# Tuning an antibody against a Eubacterium cupin domain-containing protein

The target, a cupin domain-containing protein from Eubacterium: MYYTHETEHDYRHGDHGPKYLMMGPKSNFGIVRLRPGDQVSPHHHAVMEENFYILEGQVTITIDGNPHIYAPGDFIHLDSGEVHTLSNPGDLPARFIVVTNPYLDHADKIAND

The starting antibody Fv, numbered sequentially along each chain: VH: QVQLVQSGAEVKKPGSSVKVSCKASGYIFTDHVIHWVRQAPGQGLEWMGWILPLFGIKQYNEKFKGRVTITADKSTSTAYMELSSLRSEDTAVYYCARLEEEPSYWGQGTTVTVSS VL: DIQMTQSPSSLSASVGDRVTITCKASQNVDDYLAWYQQKPGKAPKSLISSATYLESGVPSRFSGSGSGTDFTLTISSLQPEDFATYFCQQYHVVPWTFGQGTKVEIK

Folding the sequences together gives this model.
């Protein structure tokens, strides 16, 4: 059994970016905070799947070139190979859960530009 | 105390193969990706690929064009990297490593010299 | 592949000096940039990940900055144990690629 609380973890950039509550062995569980204007470059994964659950604010996720705005309570699953970007074009911070399976840290990320 | 202990130095002829071992201890071997990275004399580092022993999932740098094979033996907690069709430019120190966003852990390196 | 170019390739400095090393990526790597220290005959050691995150046990005189394509490693007051070669590495996308290194030598 493993227990933690999100306040025991720091965002990697102080007030934004990821913080990881669990890193492996089978899945990675993180919370991401995006400031207004923050974005993640287009990419896909060779093996891992990703699951997003929106906690606060709005997140624009573009999947295979198709943008959609997601709000708290929305759940988004991405299969391996699906090209995606994430951004917060709004005026307020956004937060979301990300879960990846399997845990590959950053070793599985392939650029799409 | 995480340790990655590699096999000893090797001298090889062009066209042959080399297989470097990396024995892991101090953690659960199956649970972490093992990377292979090499460093030619006086040069920077070059990433070769990785394996996740739990599922046998792996990825290679395309630069090696199918010359590299990375494997793991869960029963001995040992990862292997085999490089075939050796060329003189493959002369390097070969490292196994855990390269996560926390303190990295590196093997001591294995010197492979390819000469005629 | 993403090319990582460091400047300078070598420098000479004295204990107490402020040292700055730059790293330029040929393409955007967001903040997936690491810095390593390597001493002769030794494996590399992680100093910084996520461009700015100081790894556990690394002295606070080390700091990283930048995002996108332009990154900097700073040593605020050089110590005798800091004479080494420093490498940047992108881990945004595979293949992961490293800078050619910057050798910091005693003056």
């Amino acid at each position: 059994m493993y227990y933690t609380h999100e306040t025991e973890h720091d965002y990697r950039h102080g007030d934004h970016g990821p913080k990881y509550l669990m890193m492996g062995p089978k899945s990675n569980f993180g919370i991401v905070r995006l400031r207004p204007g923050d974005q993640v470059s287009p990419h896909h994964h060779a093996v891992m799947e990703e699951n997003f659950y929106i906690l606060e604010g709005q997140v624009t996720i573009t999947i295979d070139g198709n943008p959609h705005i997601y709000a708290p309570g929305d759940f988004i699953h991405l299969d391996s190979g699906e090209v995606h970007t994430l951004s917060n074009p709004g005026d307020l911070p956004a937060r979301f859960i990300v879960v990846t399976n399997p845990y590959l840290d950053h070793a599985d990320k392939i650029a799409n530009d | 105390q995480v340790q990655l202990v590699q096999s000893g130095a090797e001298v090889k002829k062009p066209g042959s193969s080399v297989k470097v071992s990396c024995k892991a201890s101090g953690y659960i071997f199956t649970d972490h990706v093992i990377h292979w990275v090499r460093q030619a004399p006086g040069q920077g580092l070059e990433w070769m690929g990785w394996i996740l022993p739990l599922f046998g999932i792996k990825q290679y740098n395309e630069k090696f064009k199918g010359r590299v094979t990375i494997t793991a033996d869960k029963s001995t907690s040992t990862a292997y990297m085999e490089l075939s069709s050796l060329r003189s430019e493959d002369t390097a120190v070969y490292y196994c490593a855990r390269l996560e966003e926390e303190p990295s852990y590196w093997g001591q390196g294995t010197t492979v010299t390819v000469s005629s | 592949d993403i090319q990582m170019t460091q400047s300078p390739s070598s420098l000479s400095a004295s204990v107490g000096d402020r040292v700055t090393i730059t790293c330029k990526a040929s393409q955007n790597v967001d903040d997936y940039l690491a810095w390593y220290q390597q001493k002769p005959g030794k494996a590399p050691k992680s100093l910084i990940s996520s461009a700015t995150y100081l790894e556990s046990g690394v002295p606070s005189r080390f700091s990283g900055s930048g995002s996108g394509t332009d990154f900097t490693l700073t040593i605020s007051s050089l110590q005798p144990e800091d004479f080494a070669t420093y490498f940047c590495q992108q881990y945004h996308v595979v293949p992961w690629t490293f800078g050619q290194g910057t050798k910091v030598e005693i003056k």

All structures and binding changes here are computed predictions, not measurements.

## 1. Heavy-chain Asp31 to Arg, light-chain Ser50 to Asn

Asp31 rests against target Pro25, while Ser50 touches and hydrogen-bonds to target Arg12. Would this mutant outcompete the starting antibody?

No, it is predicted to lose badly. No reliable binding arrangement emerges, so neither substitution can be singled out. The start remains the parent sequence, the best design so far.

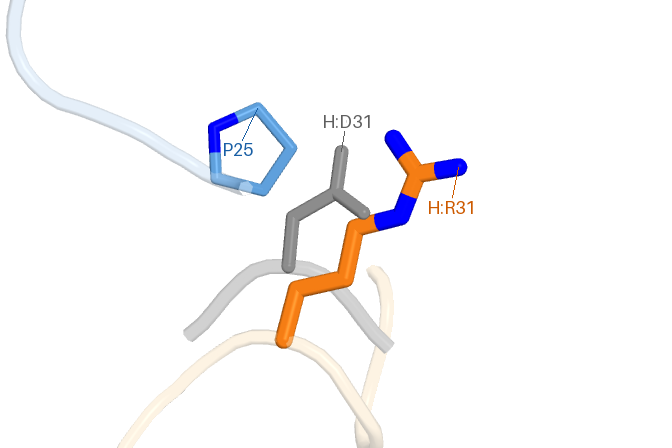
Heavy-chain Asp31 to Arg beside target Pro25, with the old side chain gray, the new one orange and target residues blue. These views use one predicted model apiece and draw its polar contacts as dashes; the text follows the consensus of the predictions, so the two can differ.

## 2. Heavy-chain Trp50 to Gly, light-chain Tyr32 to Arg

Trp50 covers target Leu104 and Ala107, hydrogen-bonding to the latter's backbone. Tyr32 contacts target His106 and Lys109. Does the mutant gain or lose affinity?

It loses heavily in the prediction and finds no dependable placement. Removing tryptophan's broad ring could be costly, as could putting arginine near a lysine.

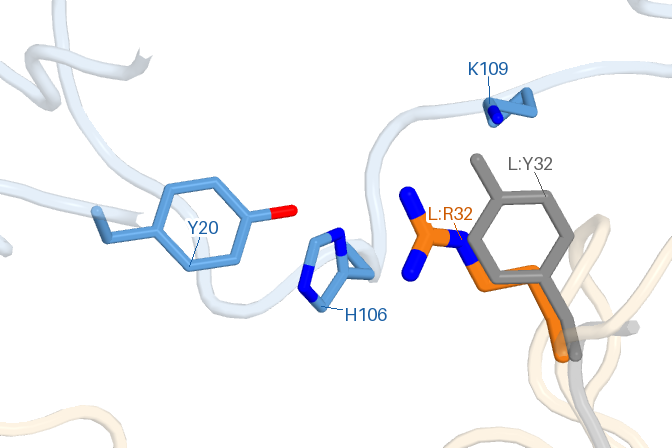
Light-chain Tyr32 to Arg, with target Tyr20, His106 and Lys109.

## 3. Light-chain Tyr32 to Ser

Tyr32 lies against target His106 and hydrogen-bonds to Lys109. What happens to affinity when serine replaces it?

Predicted affinity holds steady, and the parent sequence stays. Serine only grazes Lys109, and light-chain Ser50 loses its hydrogen bond to target Arg12, suggesting these contacts are dispensable here.

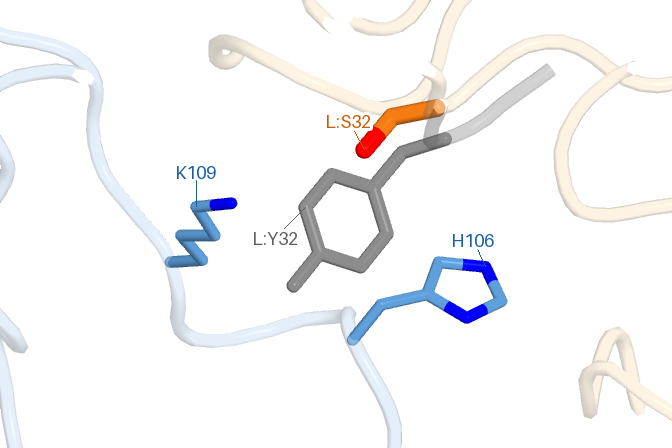
Light-chain Tyr32 to Ser, with target His106 and Lys109.

## 4. Light-chain Tyr53 to Arg and Tyr91 to Ile

Tyr53 leans on target Arg12, and Tyr91 on target His106. True or false: this pair weakens binding.

False; modelled binding barely shifts, and neither substitution is kept. Arg53 makes no lasting contact, but Ile91 forms a backbone hydrogen bond to His106, and light-chain Asp31 gains a salt bridge to Arg12. These gains may offset the lost packing.

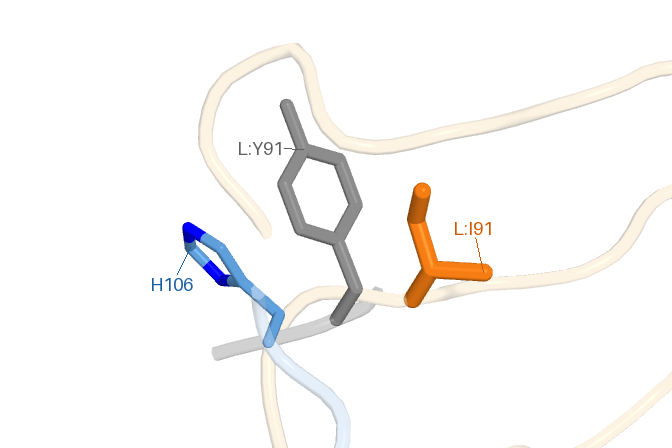
Light-chain Tyr91 to Ile, with target His106.

## 5. Heavy-chain Asp31 to Pro, light-chain Tyr53 to Met

Asp31 touches target Pro25, and Tyr53 touches target Arg12. Would this mutant beat the parent sequence?

No, it is expected to fall far behind, and its position on the target is uncertain. Proline may distort the heavy-chain loop, though methionine could also contribute.

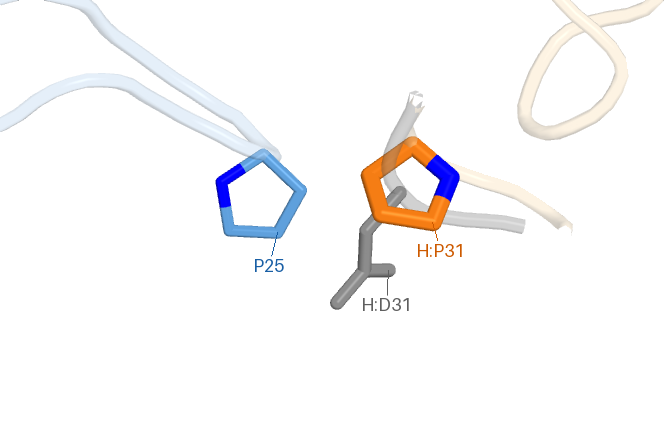
Heavy-chain Asp31 to Pro, with target Pro25.

## 6. Light-chain Val93 to Met and Val94 to Leu

Val93 lies along the target strand from Lys109 to Ala111, and Val94 pairs backbone to backbone with Lys109. Is affinity gained or lost?

The mutant gains predicted affinity and becomes the parent sequence. Met93 additionally reaches target His43, while Leu94 keeps the backbone bond and adds packing against target Ala107 and Ile110. Longer hydrophobic side chains probably cover this stretch better, though either could be responsible.

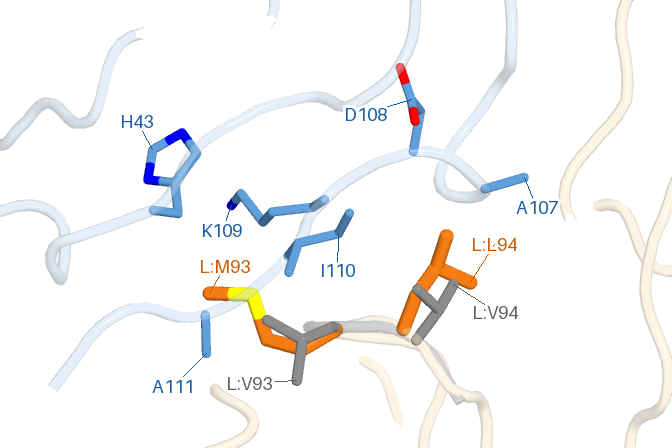
Light-chain Val93 to Met and Val94 to Leu, with target His43 and Ala107 through Ala111.

## 7. Light-chain Tyr91 to Ser

Tyr91 sits against target His106. How does affinity respond to serine here?

Computed affinity falls sharply. Serine merely brushes target His106 and Lys109, the antibody shifts, and heavy-chain Glu101 loses its packing against His106. Since isoleucine is tolerated in mutant 4, this position may need bulk more than an aromatic ring.

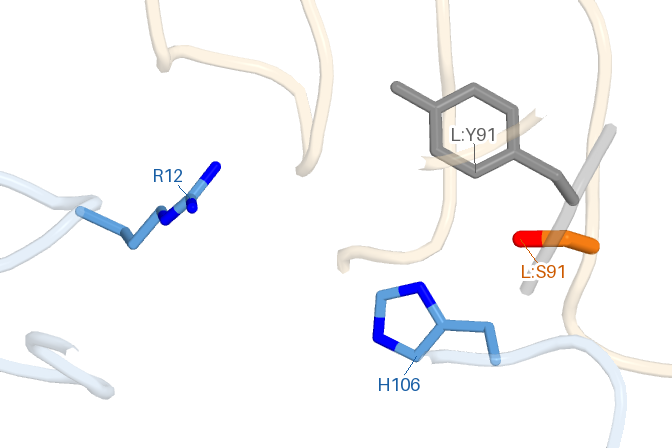
Light-chain Tyr91 to Ser, with target Arg12 and His106.

## 8. Heavy-chain Leu54 to Phe

Leu54 nestles against target Pro25. True or false: phenylalanine makes a weaker binder.

True, binding is predicted to weaken. The ring contacts target Lys26 instead, and light-chain Leu94 loses target Ile110. Leucine's smaller shape probably suits the proline surface better.

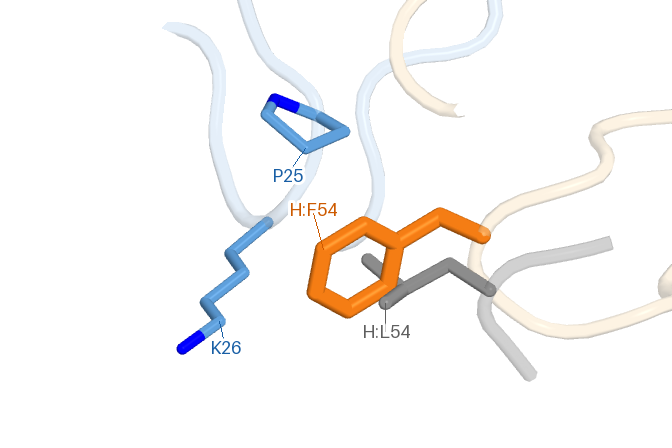
Heavy-chain Leu54 to Phe, with target Pro25 and Lys26.

## 9. Heavy-chain Glu101 to Asp, light-chain Met93 to Val

Glu101 forms a salt bridge with target Arg12 and touches His106. Met93 contacts target His43 and Lys109 through Ala111. Would the mutant outcompete the parent sequence?

No, the prediction has it losing. Asp101 keeps the bridge and adds hydrogen bonds but sits near negatively charged target Asp105, while Val93 gives up His43. Charge repulsion or reduced packing could explain the loss.

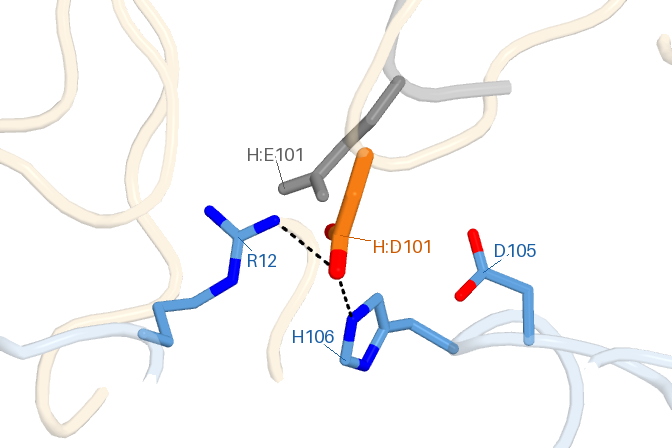
Heavy-chain Glu101 to Asp, with target Arg12, Asp105 and His106.

## 10. Heavy-chain Leu54 to Ile and Ile57 to Phe

Leu54 meets target Pro25, and Ile57 meets target Val47. Does this pair gain or lose affinity?

It loses modelled affinity. Phe57 adds target Pro102, but Ile54 has no stable contact, and light-chain Asp31 loses its bridge to target Arg12. Those losses may outweigh the extra packing.

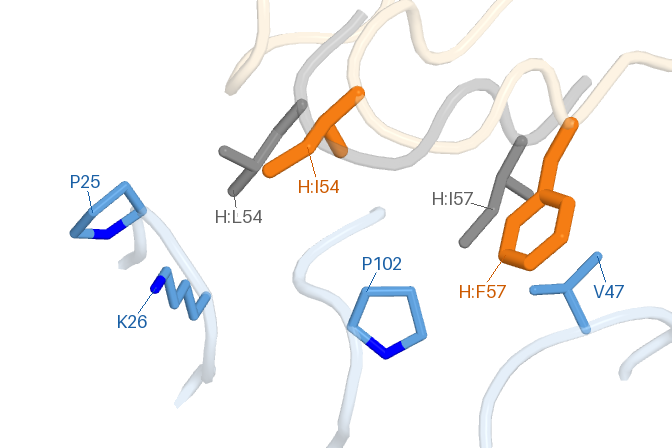
Heavy-chain Leu54 to Ile and Ile57 to Phe, with target Pro25, Lys26, Val47 and Pro102.

## 11. Heavy-chain Val33 to Leu

Val33 now only just reaches target Leu104. What does leucine do to affinity?

Predicted affinity rises, and Leu33 joins the parent sequence. It settles against Leu104, suggesting that the extra carbon closes a small hydrophobic gap.

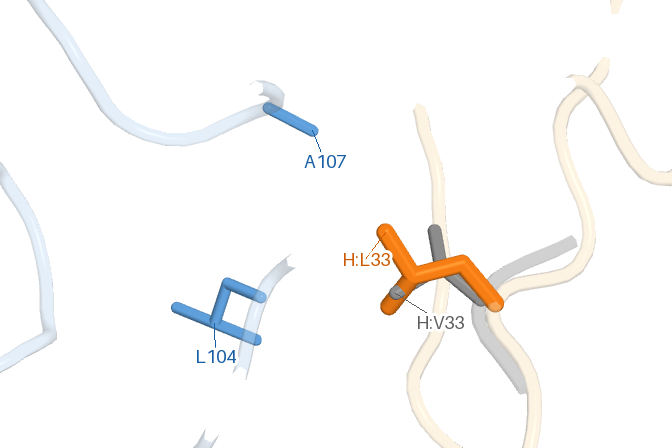
Heavy-chain Val33 to Leu, with target Leu104 and Ala107.

## 12. Heavy-chain Asp31 to Lys, light-chain Leu94 to Met

Asp31 contacts target Pro25. Leu94 touches target Ala107, Asp108 and Ile110 and bonds to the Lys109 backbone. True or false: this mutant binds more weakly.

True, much more weakly by prediction, with no trustworthy bound structure. Every mutant replacing heavy-chain Asp31 has fared this way, which casts suspicion on that change, but each carries a second substitution.

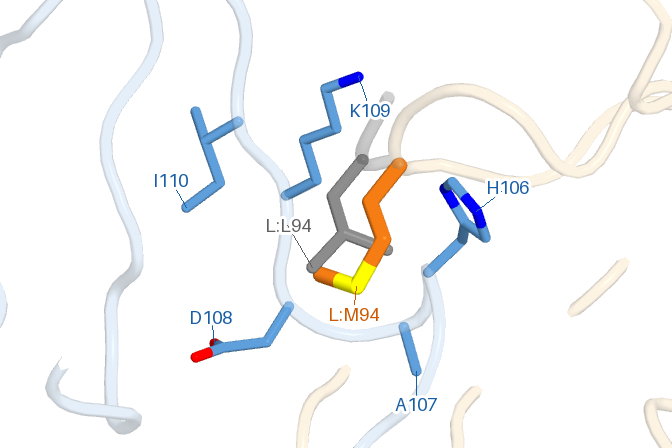
Light-chain Leu94 to Met, with target His106 through Ile110.

## 13. Heavy-chain Leu99 to Phe, light-chain Tyr91 to Leu

Leu99 skims target Asp105, while Tyr91 presses against target His106. Would this mutant win against the parent sequence?

No, it is expected to lose. Phe99 finds no consistent partner, Leu91 hardly reaches His106, and heavy-chain Glu101 loses its bridge to target Arg12. Shape may matter alongside bulk at position 91, although Phe99 clouds that reading.

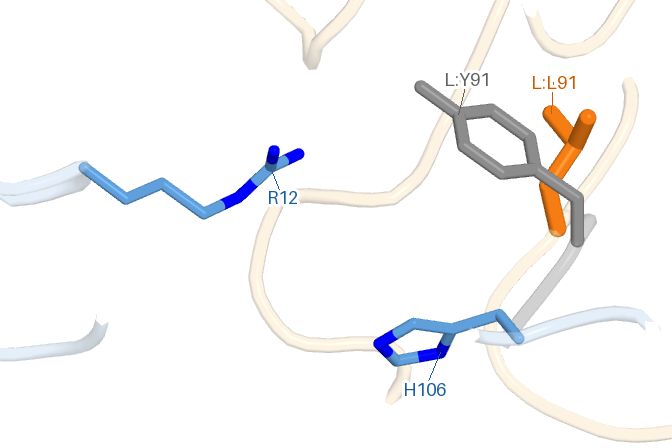
Light-chain Tyr91 to Leu, with target Arg12 and His106.

## 14. Light-chain His92 to Asp

His92 makes only glancing contact with target His106 and Lys109. Does the mutant gain or lose affinity?

It gains computed affinity, and Asp92 is carried forward. The new residue hydrogen-bonds to His106 and forms a salt bridge with Lys109. Matching the lysine's positive charge likely outweighs the packing lost elsewhere, including that of heavy-chain Leu33 and light-chain Tyr91.

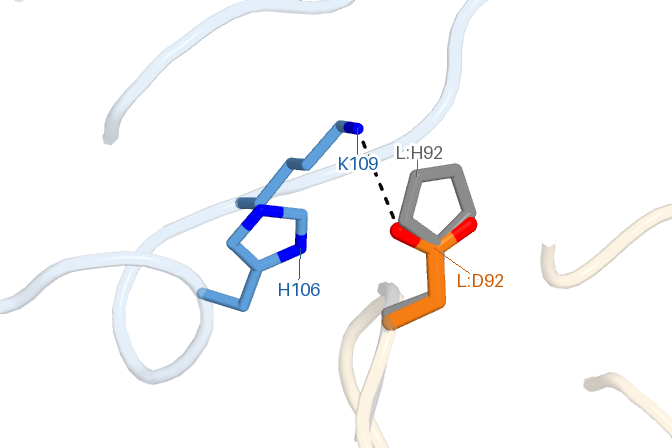
Light-chain His92 to Asp, with target His106 and Lys109.

## 15. Heavy-chain Pro53 to Ala, light-chain Met93 to Val

Pro53 has no persistent target contact, and Met93 now touches target Lys109 and Ala111. What happens to affinity when both change?

Predicted affinity rises, and both enter the parent sequence. The contacts do not explain why: Ala53 also lacks a partner, and Val93 touches the same residues as methionine.

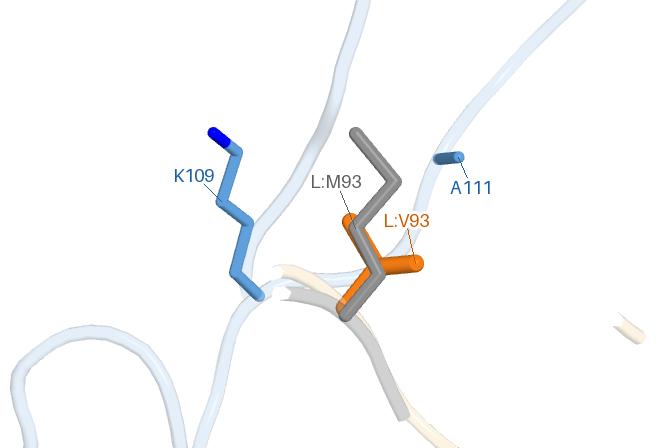
Light-chain Met93 to Val, with target Lys109 and Ala111.

## 16. Light-chain Asp92 to Ser

Asp92 hydrogen-bonds to target His106 and pairs with Lys109's charge. True or false: serine weakens binding.

True, modelled binding weakens. Serine loses both interactions. With histidine also faring worse here, the case for a negative charge grows.

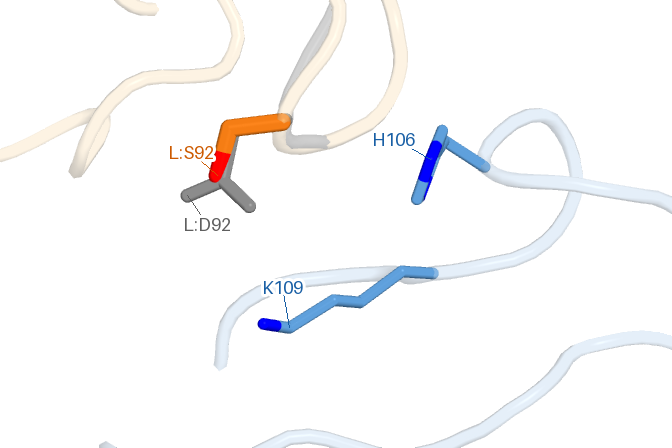
Light-chain Asp92 to Ser, with target His106 and Lys109.

## 17. Light-chain Leu33 to Phe

This leucine makes no regular contact with the target. Would the phenylalanine mutant outcompete the parent sequence?

Plausibly not; their predictions are evenly matched, so leucine stays. Phe33 does not engage the target either, which may explain the tie.

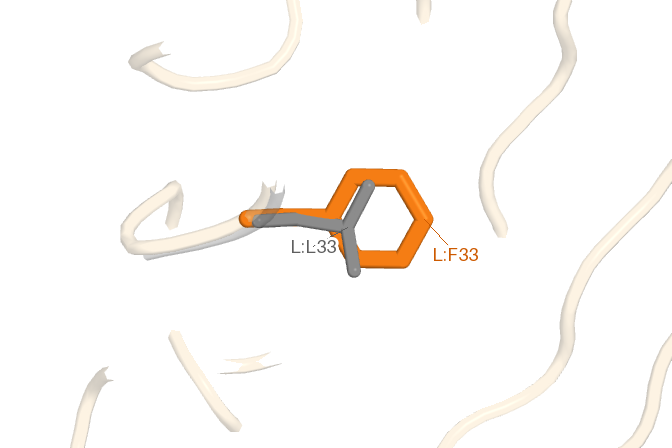
Light-chain Leu33 to Phe, with no target residue close enough to draw.

## 18. Heavy-chain Gly56 to Asp and Glu102 to Asp

Neither original residue consistently touches the target. Is affinity gained or lost?

Predicted affinity drops. Neither aspartate finds a target partner, and heavy-chain Glu101 loses its bridge to target Arg12, perhaps through a change in loop shape.

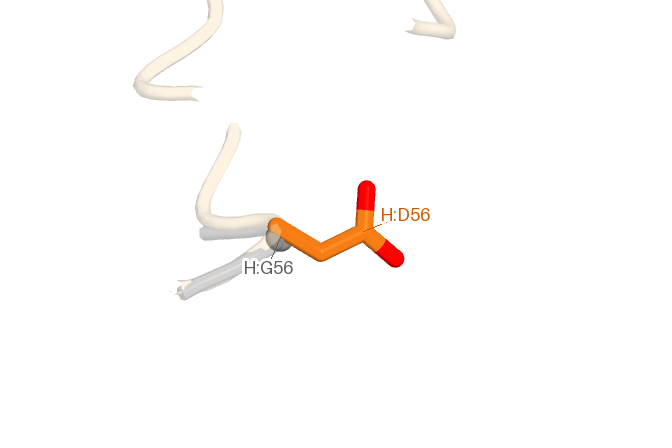
Heavy-chain Gly56 to Asp, with no target residue near enough to show.

## What this target wants from a binder

The best design is mutant 15, predicted to bind far better than the start. It carries heavy-chain Val33 to Leu and Pro53 to Ala, plus light-chain His92 to Asp and Val94 to Leu. Light-chain position 93 is back to valine.

Its sequence: VH: QVQLVQSGAEVKKPGSSVKVSCKASGYIFTDHLIHWVRQAPGQGLEWMGWILALFGIKQYNEKFKGRVTITADKSTSTAYMELSSLRSEDTAVYYCARLEEEPSYWGQGTTVTVSS VL: DIQMTQSPSSLSASVGDRVTITCKASQNVDDYLAWYQQKPGKAPKSLISSATYLESGVPSRFSGSGSGTDFTLTISSLQPEDFATYFCQQYDVLPWTFGQGTKVEIK

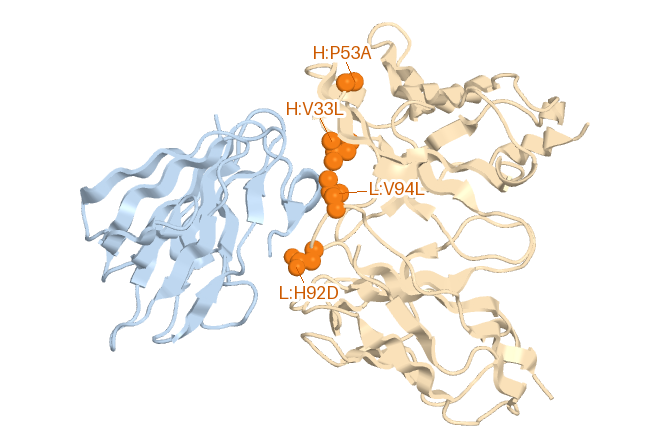
The final complex, with the target pale blue, the binder pale orange and side chains that differ from the start as orange spheres.

The predictions favor acidic side chains facing the target's positive charges: light-chain Asp92 at Lys109, and light-chain Asp31 and heavy-chain Glu101 at Arg12. They also favor hydrophobic cover from target Leu104 to Ala111, supplied by heavy-chain Trp50 and light-chain Val93, Leu94 and Trp96. Heavy-chain Leu54, Phe55 and Ile57 extend that cover to target Pro25, Lys26, Val47 and Pro102. Leucine is preferred to valine at heavy-chain position 33, although its packing does not persist in the final complex.

The predictions argue against serine at light-chain positions 91 and 92 and phenylalanine at heavy-chain position 54. They also suggest caution in replacing heavy-chain Asp31, Trp50 or Glu101, though that evidence comes only from paired substitutions.